# Substitutions in a nanobody against a PD-(D/E)XK nuclease domain protein

The target was a protein containing a PD-(D/E)XK nuclease domain. Its site was a largely helical surface, with exposed hydrophobic side chains among charged ones, bordered by loops. All structures and effects on binding were computed, and however plausible, none was measured.

Target sequence: MEKKTNSLSETTPTNKANKTGNQLEQFVARTLESRGYTEFWNHKKQVFENRKAVGGKQYAQQVPCGTSIYETQRKCDFLVLNKEKFPEGLIIECKWQQSSGSVDEKYPFSLFNIIKIGVPTIILLDGGGYKKAAMDWLKDQVDPRRALIGVYSMSEFQTQVNNGFLG

Starting nanobody: QVQLQESGGGLVQPGGSLRLSCIASGRITDDFDFGWFRQVPGKERTFVSGISWATGDTYYVNSVKGRFTISRDRAKNTVYLQMNSLKPEDTAVYYCAAFDDISDELYWGQGTQVTVSS

Predicted structure:
């Protein structure tokens, strides 16, 4: 049928050995695959064509996740496609932070982009170095009607998955 | 590069008002978002309000909703924070921030002091 580049293109960072930068992303990928999701993205097709081609449980990493020229320049960490469970799609953004600093100060801007894109999104935040106030602020911004539907640590995400979040 | 210059801080009584301004210079594109942060000495800098440069969509932390209004004037490359009904807990140095969504770069001004005291 269709085919071909059933995995992400050769630009996929799935085999990069950046332990600190990839730890959450590796966790997410393994968790998705344990729930029956397979990686798929045809980098030679437009975003809407890839999303339309989903036949079951699929995900992609580091792919365009907007619908306008503005938003097609931004890549999301994960796009999860499941027409039954996530009819609008699900974005997962991974934030690994081992020490406090200016990284927390970008979180409000991450929220602005989530709202602009408008696809249901969760943020996974771990590493232990984030400010409690920044995490609390992000959790306060959860509003399923405004795209941000959850903010979780790795263990909280696993709990959500165990409770059927991914189907 | 982007440079930010804040102004408009000062001393004000509780219940009073101030308007902060942040003039941006350099390459400001529609991929930028702007925000105001504040910092009490010895504490971490925290987010207050943000605005999309392109759309004008705004965002606020709960503690300032209804009292603070962020706005922008694209012709003057300026972002404002109108602060009404000021409380002693609003006392802080206020920083303007600009975030370039394409480069993932965050730029800061030098800050302006706001003091709310009897």
């Amino acid at each position: 049928m269709e085919k071909k580049t059933n995995s992400l293109s050769e630009t996929t960072p799935t085999n990069k050995a950046n332990k600190t930068g990839n730890q959450l992303e590796q966790f997410v990928a393994r968790t998705l695959e344990s729930r029956g999701y397979t990686e798929f993205w045809n980098h030679k097709k437009q975003v809407f064509e890839n999303r339309k081609a989903v036949g079951g449980k699929q995900y992609a990493q580091q792919v365009p996740c907007g619908t306008s020229i503005y938003e097609t320049q931004r890549k999301c960490d994960f796009l999860v496609l499941n027409k039954e469970k996530f009819p609008e799609g699900l974005i997962i953004e991974c934030k690994w932070q081992q020490s406090s600093g200016s990284v927390d100060e970008k979180y409000p801007f991450s929220l602005f982009n989530i709202i602009k894109i408008g696809v249901p999104t969760i943020i996974l935040l771990d590493g232990g170095g984030y400010k409690k106030a920044a995490m609390d602020w992000l959790k306060d911004q959860v509003d399923p009607r405004r795209a941000l539907i959850g903010v979780y640590s790795m263990s909280e995400f696993q709990t959500q998955v165990n409770n059927g979040f991914l189907g | 590069q982007v440079q930010l210059q804040e102004s408009g801080g000062g001393l004000v009584q509780p219940g009073g008002s101030l308007r902060l301004s942040c003039i941006a210079s350099g390459r400001i594109t529609d991929d930028f978002d702007f925000g105001w942060f504040r910092q009490v000495p010895g504490k971490e800098r925290t987010f207050v309000s943000g605005i999309s440069w392109a759309t004008g969509d705004t965002y606020y932390v709960n503690s300032v909703k209804g009292r603070f209004t962020i706005s922008r004037d694209r012709a003057k490359n300026t972002v404002y924070l109108q602060m009404n009904s000021l409380k002693p807990e609003d006392t802080a140095v206020y920083y303007c921030a600009a975030f370039d969504d394409i480069s993932d770069e965050l730029y800061w001004g030098q800050g302006t002091q706001v003091t709310v005291s009897s």

Numbering runs sequentially along each chain, without an antibody scheme. Initially, the nanobody's framework and CDR loops covered the target's Pro108, Phe109 and Phe112, with salt bridges to the surrounding Arg74, Glu105, Lys106, Lys116 and Lys131. Each candidate was built from and compared with the working design, the best so far.

## 1. G35F/A97Y

The binder's Gly35 (CDR1) and Ala97 (CDR3) both grazed the target's Phe109. With aromatic rings in their place, the candidate was much less likely to bind, by the model, and was dropped. No reliable pose emerged, possibly because the space beside Phe109 could not hold so much bulk.

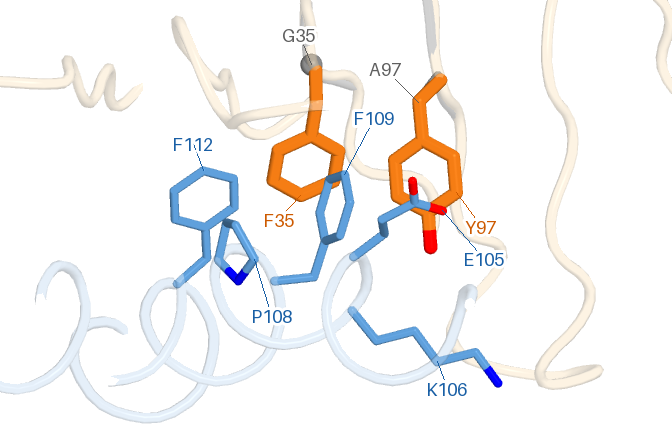
G35F/A97Y laid onto the earlier pose near the target's Pro108, Phe109 and Phe112, with old side chains gray, new ones orange and target residues blue. These views use one predicted model apiece and draw its polar contacts as dashes; the discussion ignores those that don't recur across predictions.

## 2. T55D/D101W

The binder's Thr55 (CDR2) had no stable contact, while Asp101 (CDR3) formed a salt bridge with the target's Arg74 and a hydrogen bond with Asn113. The candidate was predicted to bind more tightly and became the working design.

Trp101 lay against the target's Arg74, Phe109 and Asn113. Asp55 paired with the target's Lys116, and the binder's Asp33 switched from that lysine to Arg74. The pair probably added buried surface while keeping both positive charges partnered.

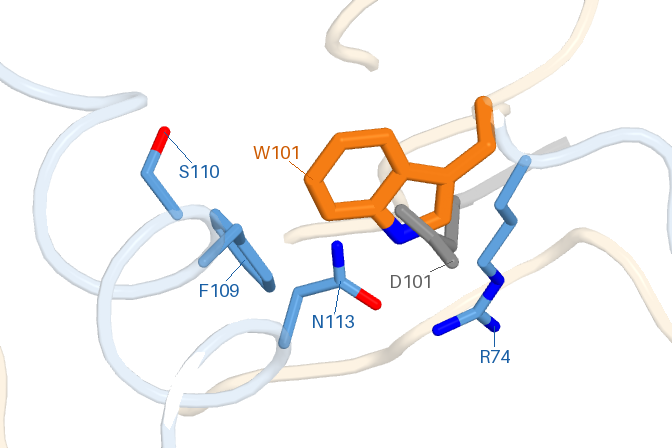
D101W with the target's Arg74, Phe109, Ser110 and Asn113.

## 3. D30V/F32H

In the binder's CDR1, Asp30 rested on the target's Tyr70 and Phe32 brushed Arg74. The modelled interaction was essentially unchanged, and neither substitution was kept. Val30 and His32 made only glancing contacts. A new hydrogen bond from the binder's Asp31 to the target's Thr72, and contact between Asp55 and the target's Tyr70, may have offset the lost packing.

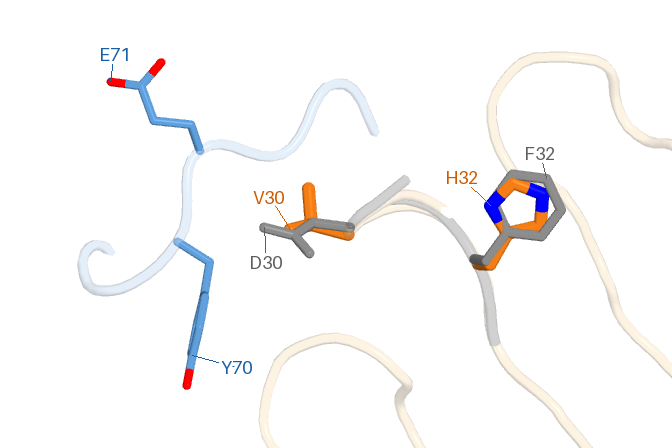
D30V/F32H near the target's Tyr70 and Glu71.

## 4. D30G/D33N

The binder's Asp30 contacted the target's Tyr70, while Asp33, also in CDR1, bridged to Arg74 and lay against Phe109 and Phe112. The modelled interaction got weaker, so the working design stood.

Asn33 kept the aromatic contacts but lost the salt bridge, a plausible cost of removing the charge. Gly30 also left the target's Tyr70, and the binder's Trp101 lost contact with Phe109, so the cause was not isolated.

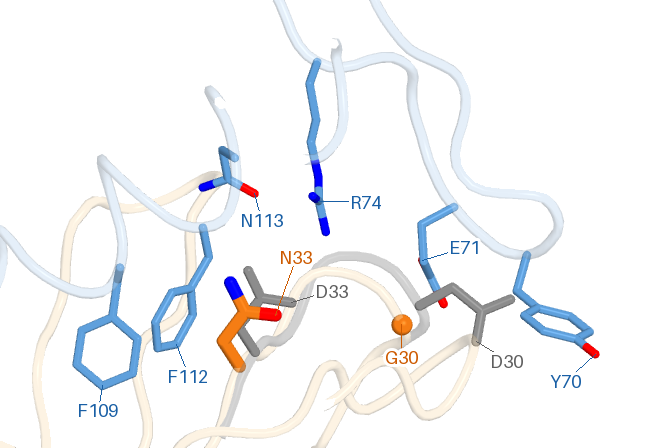
D30G/D33N with the target's Tyr70, Arg74, Phe109 and Phe112.

## 5. A54G/D57V/F99Y

In the binder's CDR2, Ala54 had no lasting contact, and Asp57 touched the target's Phe112 and paired with Lys116. Phe99 (CDR3) lay against the target's Lys106 and Phe109. Predicted binding stayed about level, and the candidate was set aside.

Gly54 remained out of contact and Tyr99 kept the same partners. Val57 retained Phe112 without the salt bridge, perhaps dispensable because the binder's Asp55 also paired with Lys116.

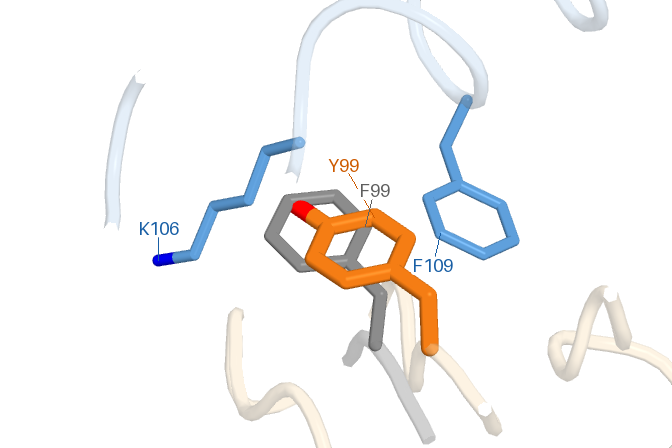
F99Y beside the target's Lys106 and Phe109.

## 6. A54G/F99Y

This candidate changed the binder's Ala54, which lacked a regular partner, and Phe99, on the target's Lys106 and Phe109, while leaving Asp57 intact. By the model it was about as likely to bind as the working design, which was retained. Gly54 just reached the target's Tyr70, and the added hydroxyl of Tyr99 found no new partner.

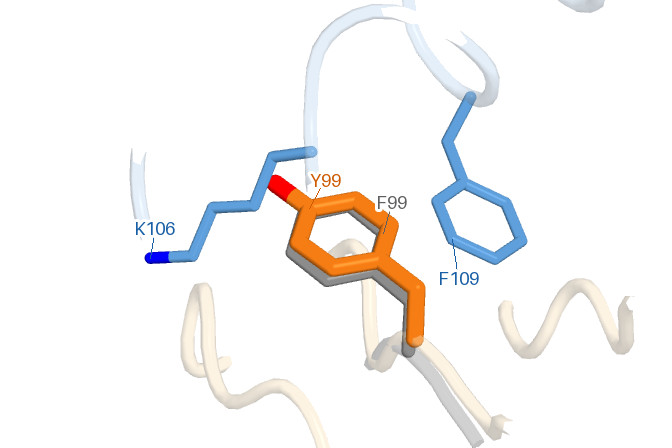
F99Y with the target's Lys106 and Phe109.

## 7. D57V/F99Y/I102L

The binder's Asp57 contacted the target's Phe112 and Lys116, Phe99 contacted Lys106 and Phe109, and Ile102 (CDR3) rested on Gln73. The modelled interaction got stronger, and all three substitutions were carried forward.

Val57 packed against Phe112 and Lys116, while Tyr99 and Leu102 kept their predecessors' partners. The binder's Asp31 gained contact with the target's Gln73 and a hydrogen bond to the Thr72 backbone. Comparison with candidate 5 suggested that Leu102, perhaps with the retained Ala54, helped seat CDR1 against this target loop.

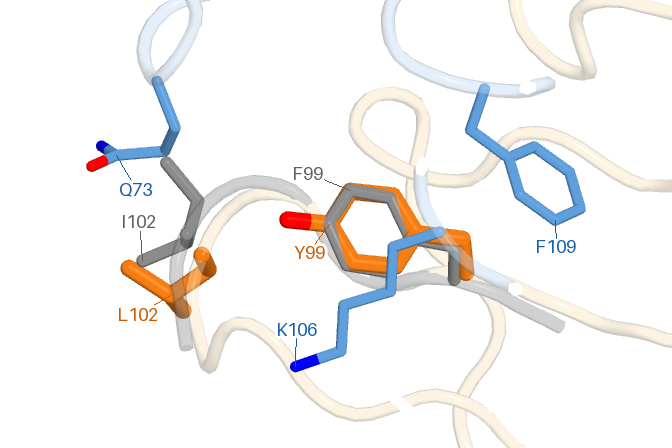
F99Y and I102L with the target's Gln73, Lys106 and Phe109.

## 8. D33E/L106D

The binder's Asp33 paired with the target's Arg74 beside Phe109 and Phe112, close to the like-charged Glu71. Its Leu106 (CDR3) lay across the target's Glu105, Lys106 and Phe109. Predicted to bind far more weakly, the candidate was discarded.

The model gave no dependable pose. Asp106 would have replaced a hydrophobic contact with negative charge near the target's Glu105, and the longer Glu33 may have fitted poorly.

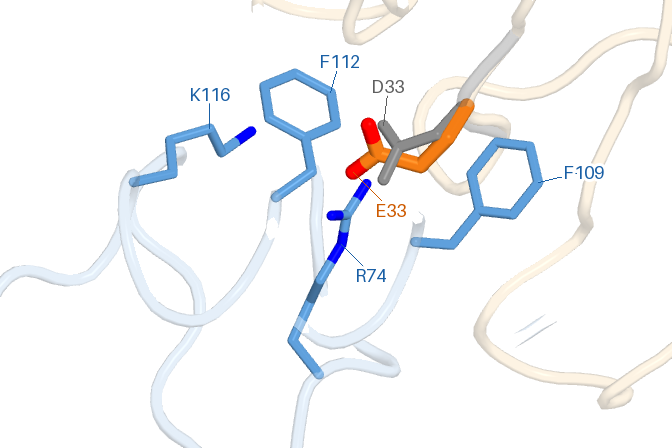
D33E laid onto the earlier pose, with the target's Arg74, Phe109, Phe112 and Lys116.

## 9. F32Y/D33L/L102Y

The binder's Phe32 skimmed the target's Arg74, Asp33 bridged to it while touching Phe109 and Phe112, and Leu102 rested on Gln73. The modelled interaction became much weaker, and the substitutions were dropped.

Leu33 kept the aromatic contacts but could not form the salt bridge. Tyr32 had no stable partner, Tyr102 scarcely reached Gln73, and the binder's Asp31 lost several contacts with the target's Glu71–Gln73 loop. Both the missing charge and the loosened loop probably contributed.

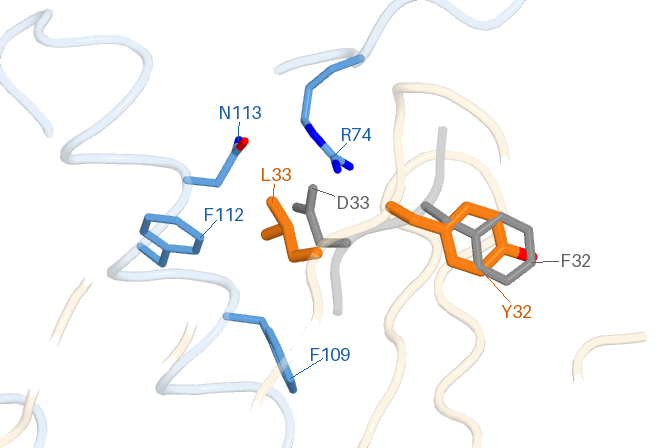
F32Y/D33L with the target's Arg74, Phe109, Phe112 and Asn113.

## 10. D55P/A97Y

The binder's Asp55 paired with the target's Lys116 near Glu71, and Ala97 lightly touched Phe109. The model made this candidate far less likely to bind, leaving the working design in place.

No pose could be assigned with confidence. Proline removed the charge and may have distorted CDR2, while Tyr97, shared with candidate 1, again raised the possibility of crowding.

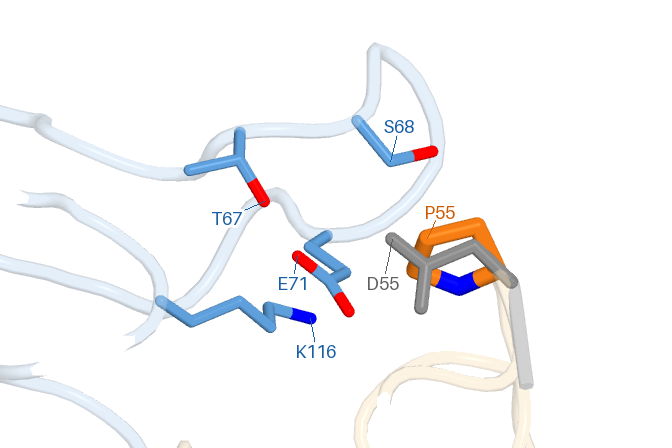
D55P laid onto the earlier pose, near the target's Thr67, Ser68, Glu71 and Lys116.

## 11. D31T/L106R

The binder's Asp31 held the target's Glu71–Gln73 loop through packing and hydrogen bonds, and Leu106 covered the target's Glu105, Lys106 and Phe109. Predicted binding was much weaker, and the candidate was not kept.

Thr31 only brushed Gln73. Arg106 gained a salt bridge to Glu105 but left Phe109, and the binder's Glu44 and Asp55 lost their salt bridges. The new charge pairing apparently could not make up for these losses.

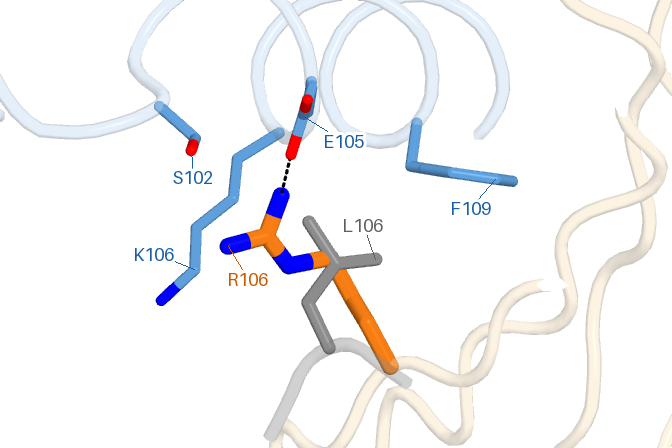
L106R with the target's Ser102, Glu105, Lys106 and Phe109.

## 12. S52N/L102A

The binder's Ser52 (CDR2) hydrogen-bonded to the target's Glu71 and Lys116 and touched Phe112, while Leu102 contacted Gln73. This pair was predicted to bind far more weakly and was set aside.

Asn52 lost the hydrogen bonds, perhaps being too large for the serine's niche. Ala102 no longer reached Gln73, and the binder's Asp31 lost contacts as in candidate 9, consistent with position 102 supporting that region.

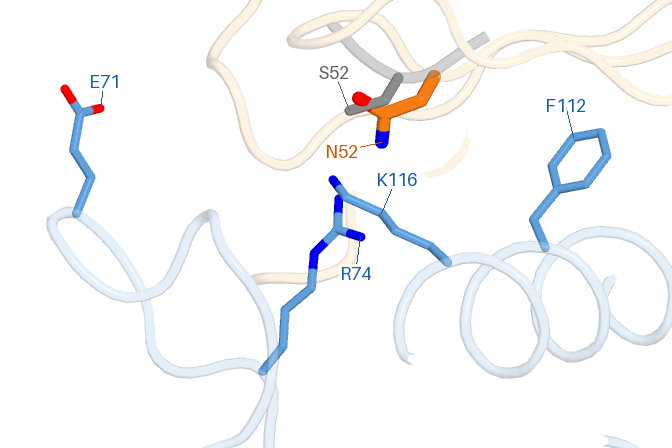
S52N with the target's Glu71, Arg74, Phe112 and Lys116.

## 13. D104Y/L106Y

The binder's Asp104 (CDR3) engaged the target's Lys106 through a salt bridge and a backbone hydrogen bond, and Leu106 lay on the target's Glu105, Lys106 and Phe109. With tyrosine at both positions, binding was much less likely, by the model, and the working design stood. No reliable pose remained to explain this, although the rings may have crowded CDR3 against the helix.

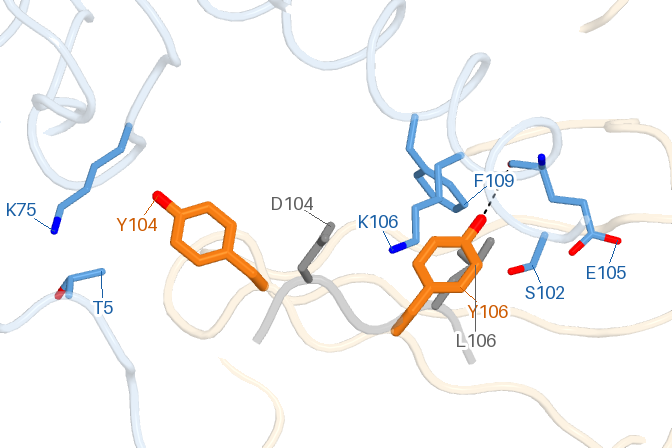
D104Y/L106Y laid onto the earlier pose, near the target's Ser102, Glu105, Lys106 and Phe109.

## 14. G50A/D104Q

The binder's Gly50 (CDR2) made marginal contact with the target's Phe112, and Asp104 held the target's Lys106 by charge and a backbone hydrogen bond. Tighter binding was predicted, and the candidate became the working design.

Ala50 packed against Phe112, and the binder's Ala97 settled onto Phe109. Gln104 kept the backbone bond without the salt bridge. The added methyl group plausibly filled a small gap, but neither substitution was tested alone.

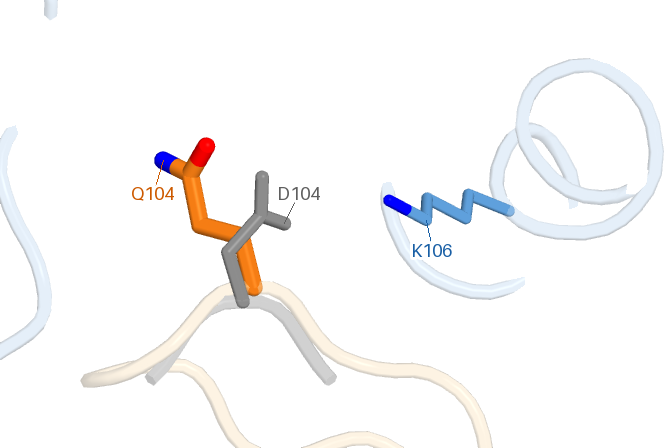
D104Q beside the target's Lys106.

## 15. D55S/Y59F/L106A

The binder's Asp55 paired with the target's Lys116. Tyr59 (CDR2) lay on the target's Leu111, Phe112 and Ile115 and hydrogen-bonded to Arg146, while Leu106 covered the target's Glu105, Lys106 and Phe109. The modelled interaction got far weaker, and the candidate was discarded.

The pose shifted, and Ser55 and Ala106 had no stable contacts. Phe59 additionally reached the target's Trp137 and Gln141 but lacked the hydroxyl for Arg146. Removing several anchors together probably let the binder slide.

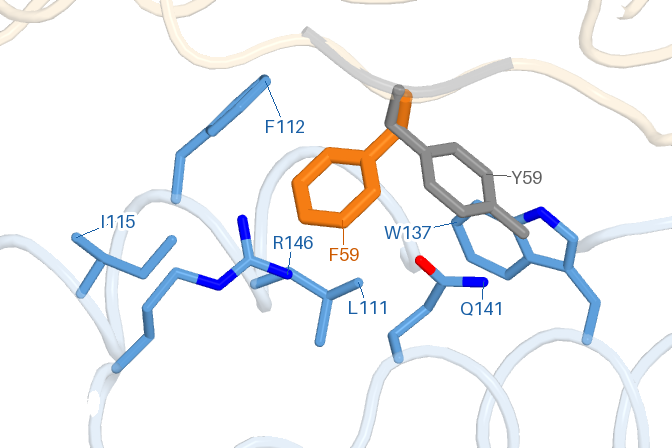
Y59F with the target's Leu111, Phe112, Ile115, Trp137, Gln141 and Arg146, the old binder laid onto the new pose.

## Final design and what the predictions favor

Candidate 14 was the best overall, carrying G50A/T55D/D57V/F99Y/D101W/I102L/D104Q. It was predicted to bind far more tightly than the starting nanobody, with a confidently modelled interface.

Final sequence: QVQLQESGGGLVQPGGSLRLSCIASGRITDDFDFGWFRQVPGKERTFVSAISWADGVTYYVNSVKGRFTISRDRAKNTVYLQMNSLKPEDTAVYYCAAYDWLSQELYWGQGTQVTVSS

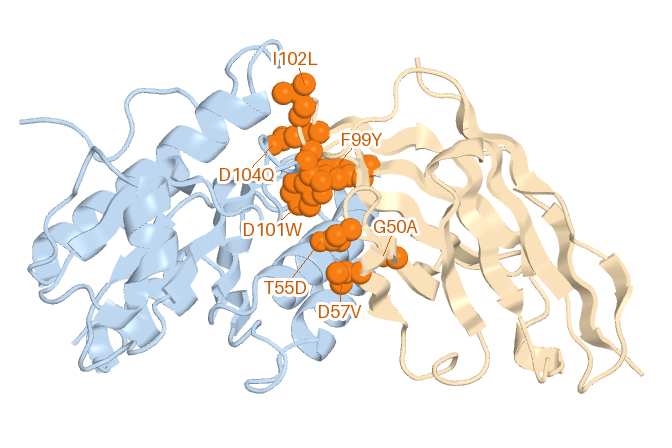
The final complex, with the target pale blue, the binder pale orange and side chains that differ from the start as orange spheres.

The predictions favored closely fitted hydrophobic cover over the target's Phe109 and Phe112. On the binder, this came from Phe37, an aromatic residue at 99, Trp101, Leu106 and Tyr59, with small alanines at 50 and 97.

Around that core, they favored the binder's Asp33 facing the target's Arg74, Asp55 facing Lys116, and a compact Ser52 bonding to Glu71 and Lys116. The binder's Asp31 and Leu102 suited the target's Glu71–Gln73 loop. Salt bridges from binder positions 57, 101 and 104 appeared expendable.

The changes to avoid were aromatic bulk at binder positions 35 and 97, replacement of Asp33 or Leu106, and loss of the polar contacts at 31, 52 and 55. Because substitutions were always tested in combination, these preferences remain inferences, best supported at 33 and 106, where several different replacements all accompanied weaker predicted binding.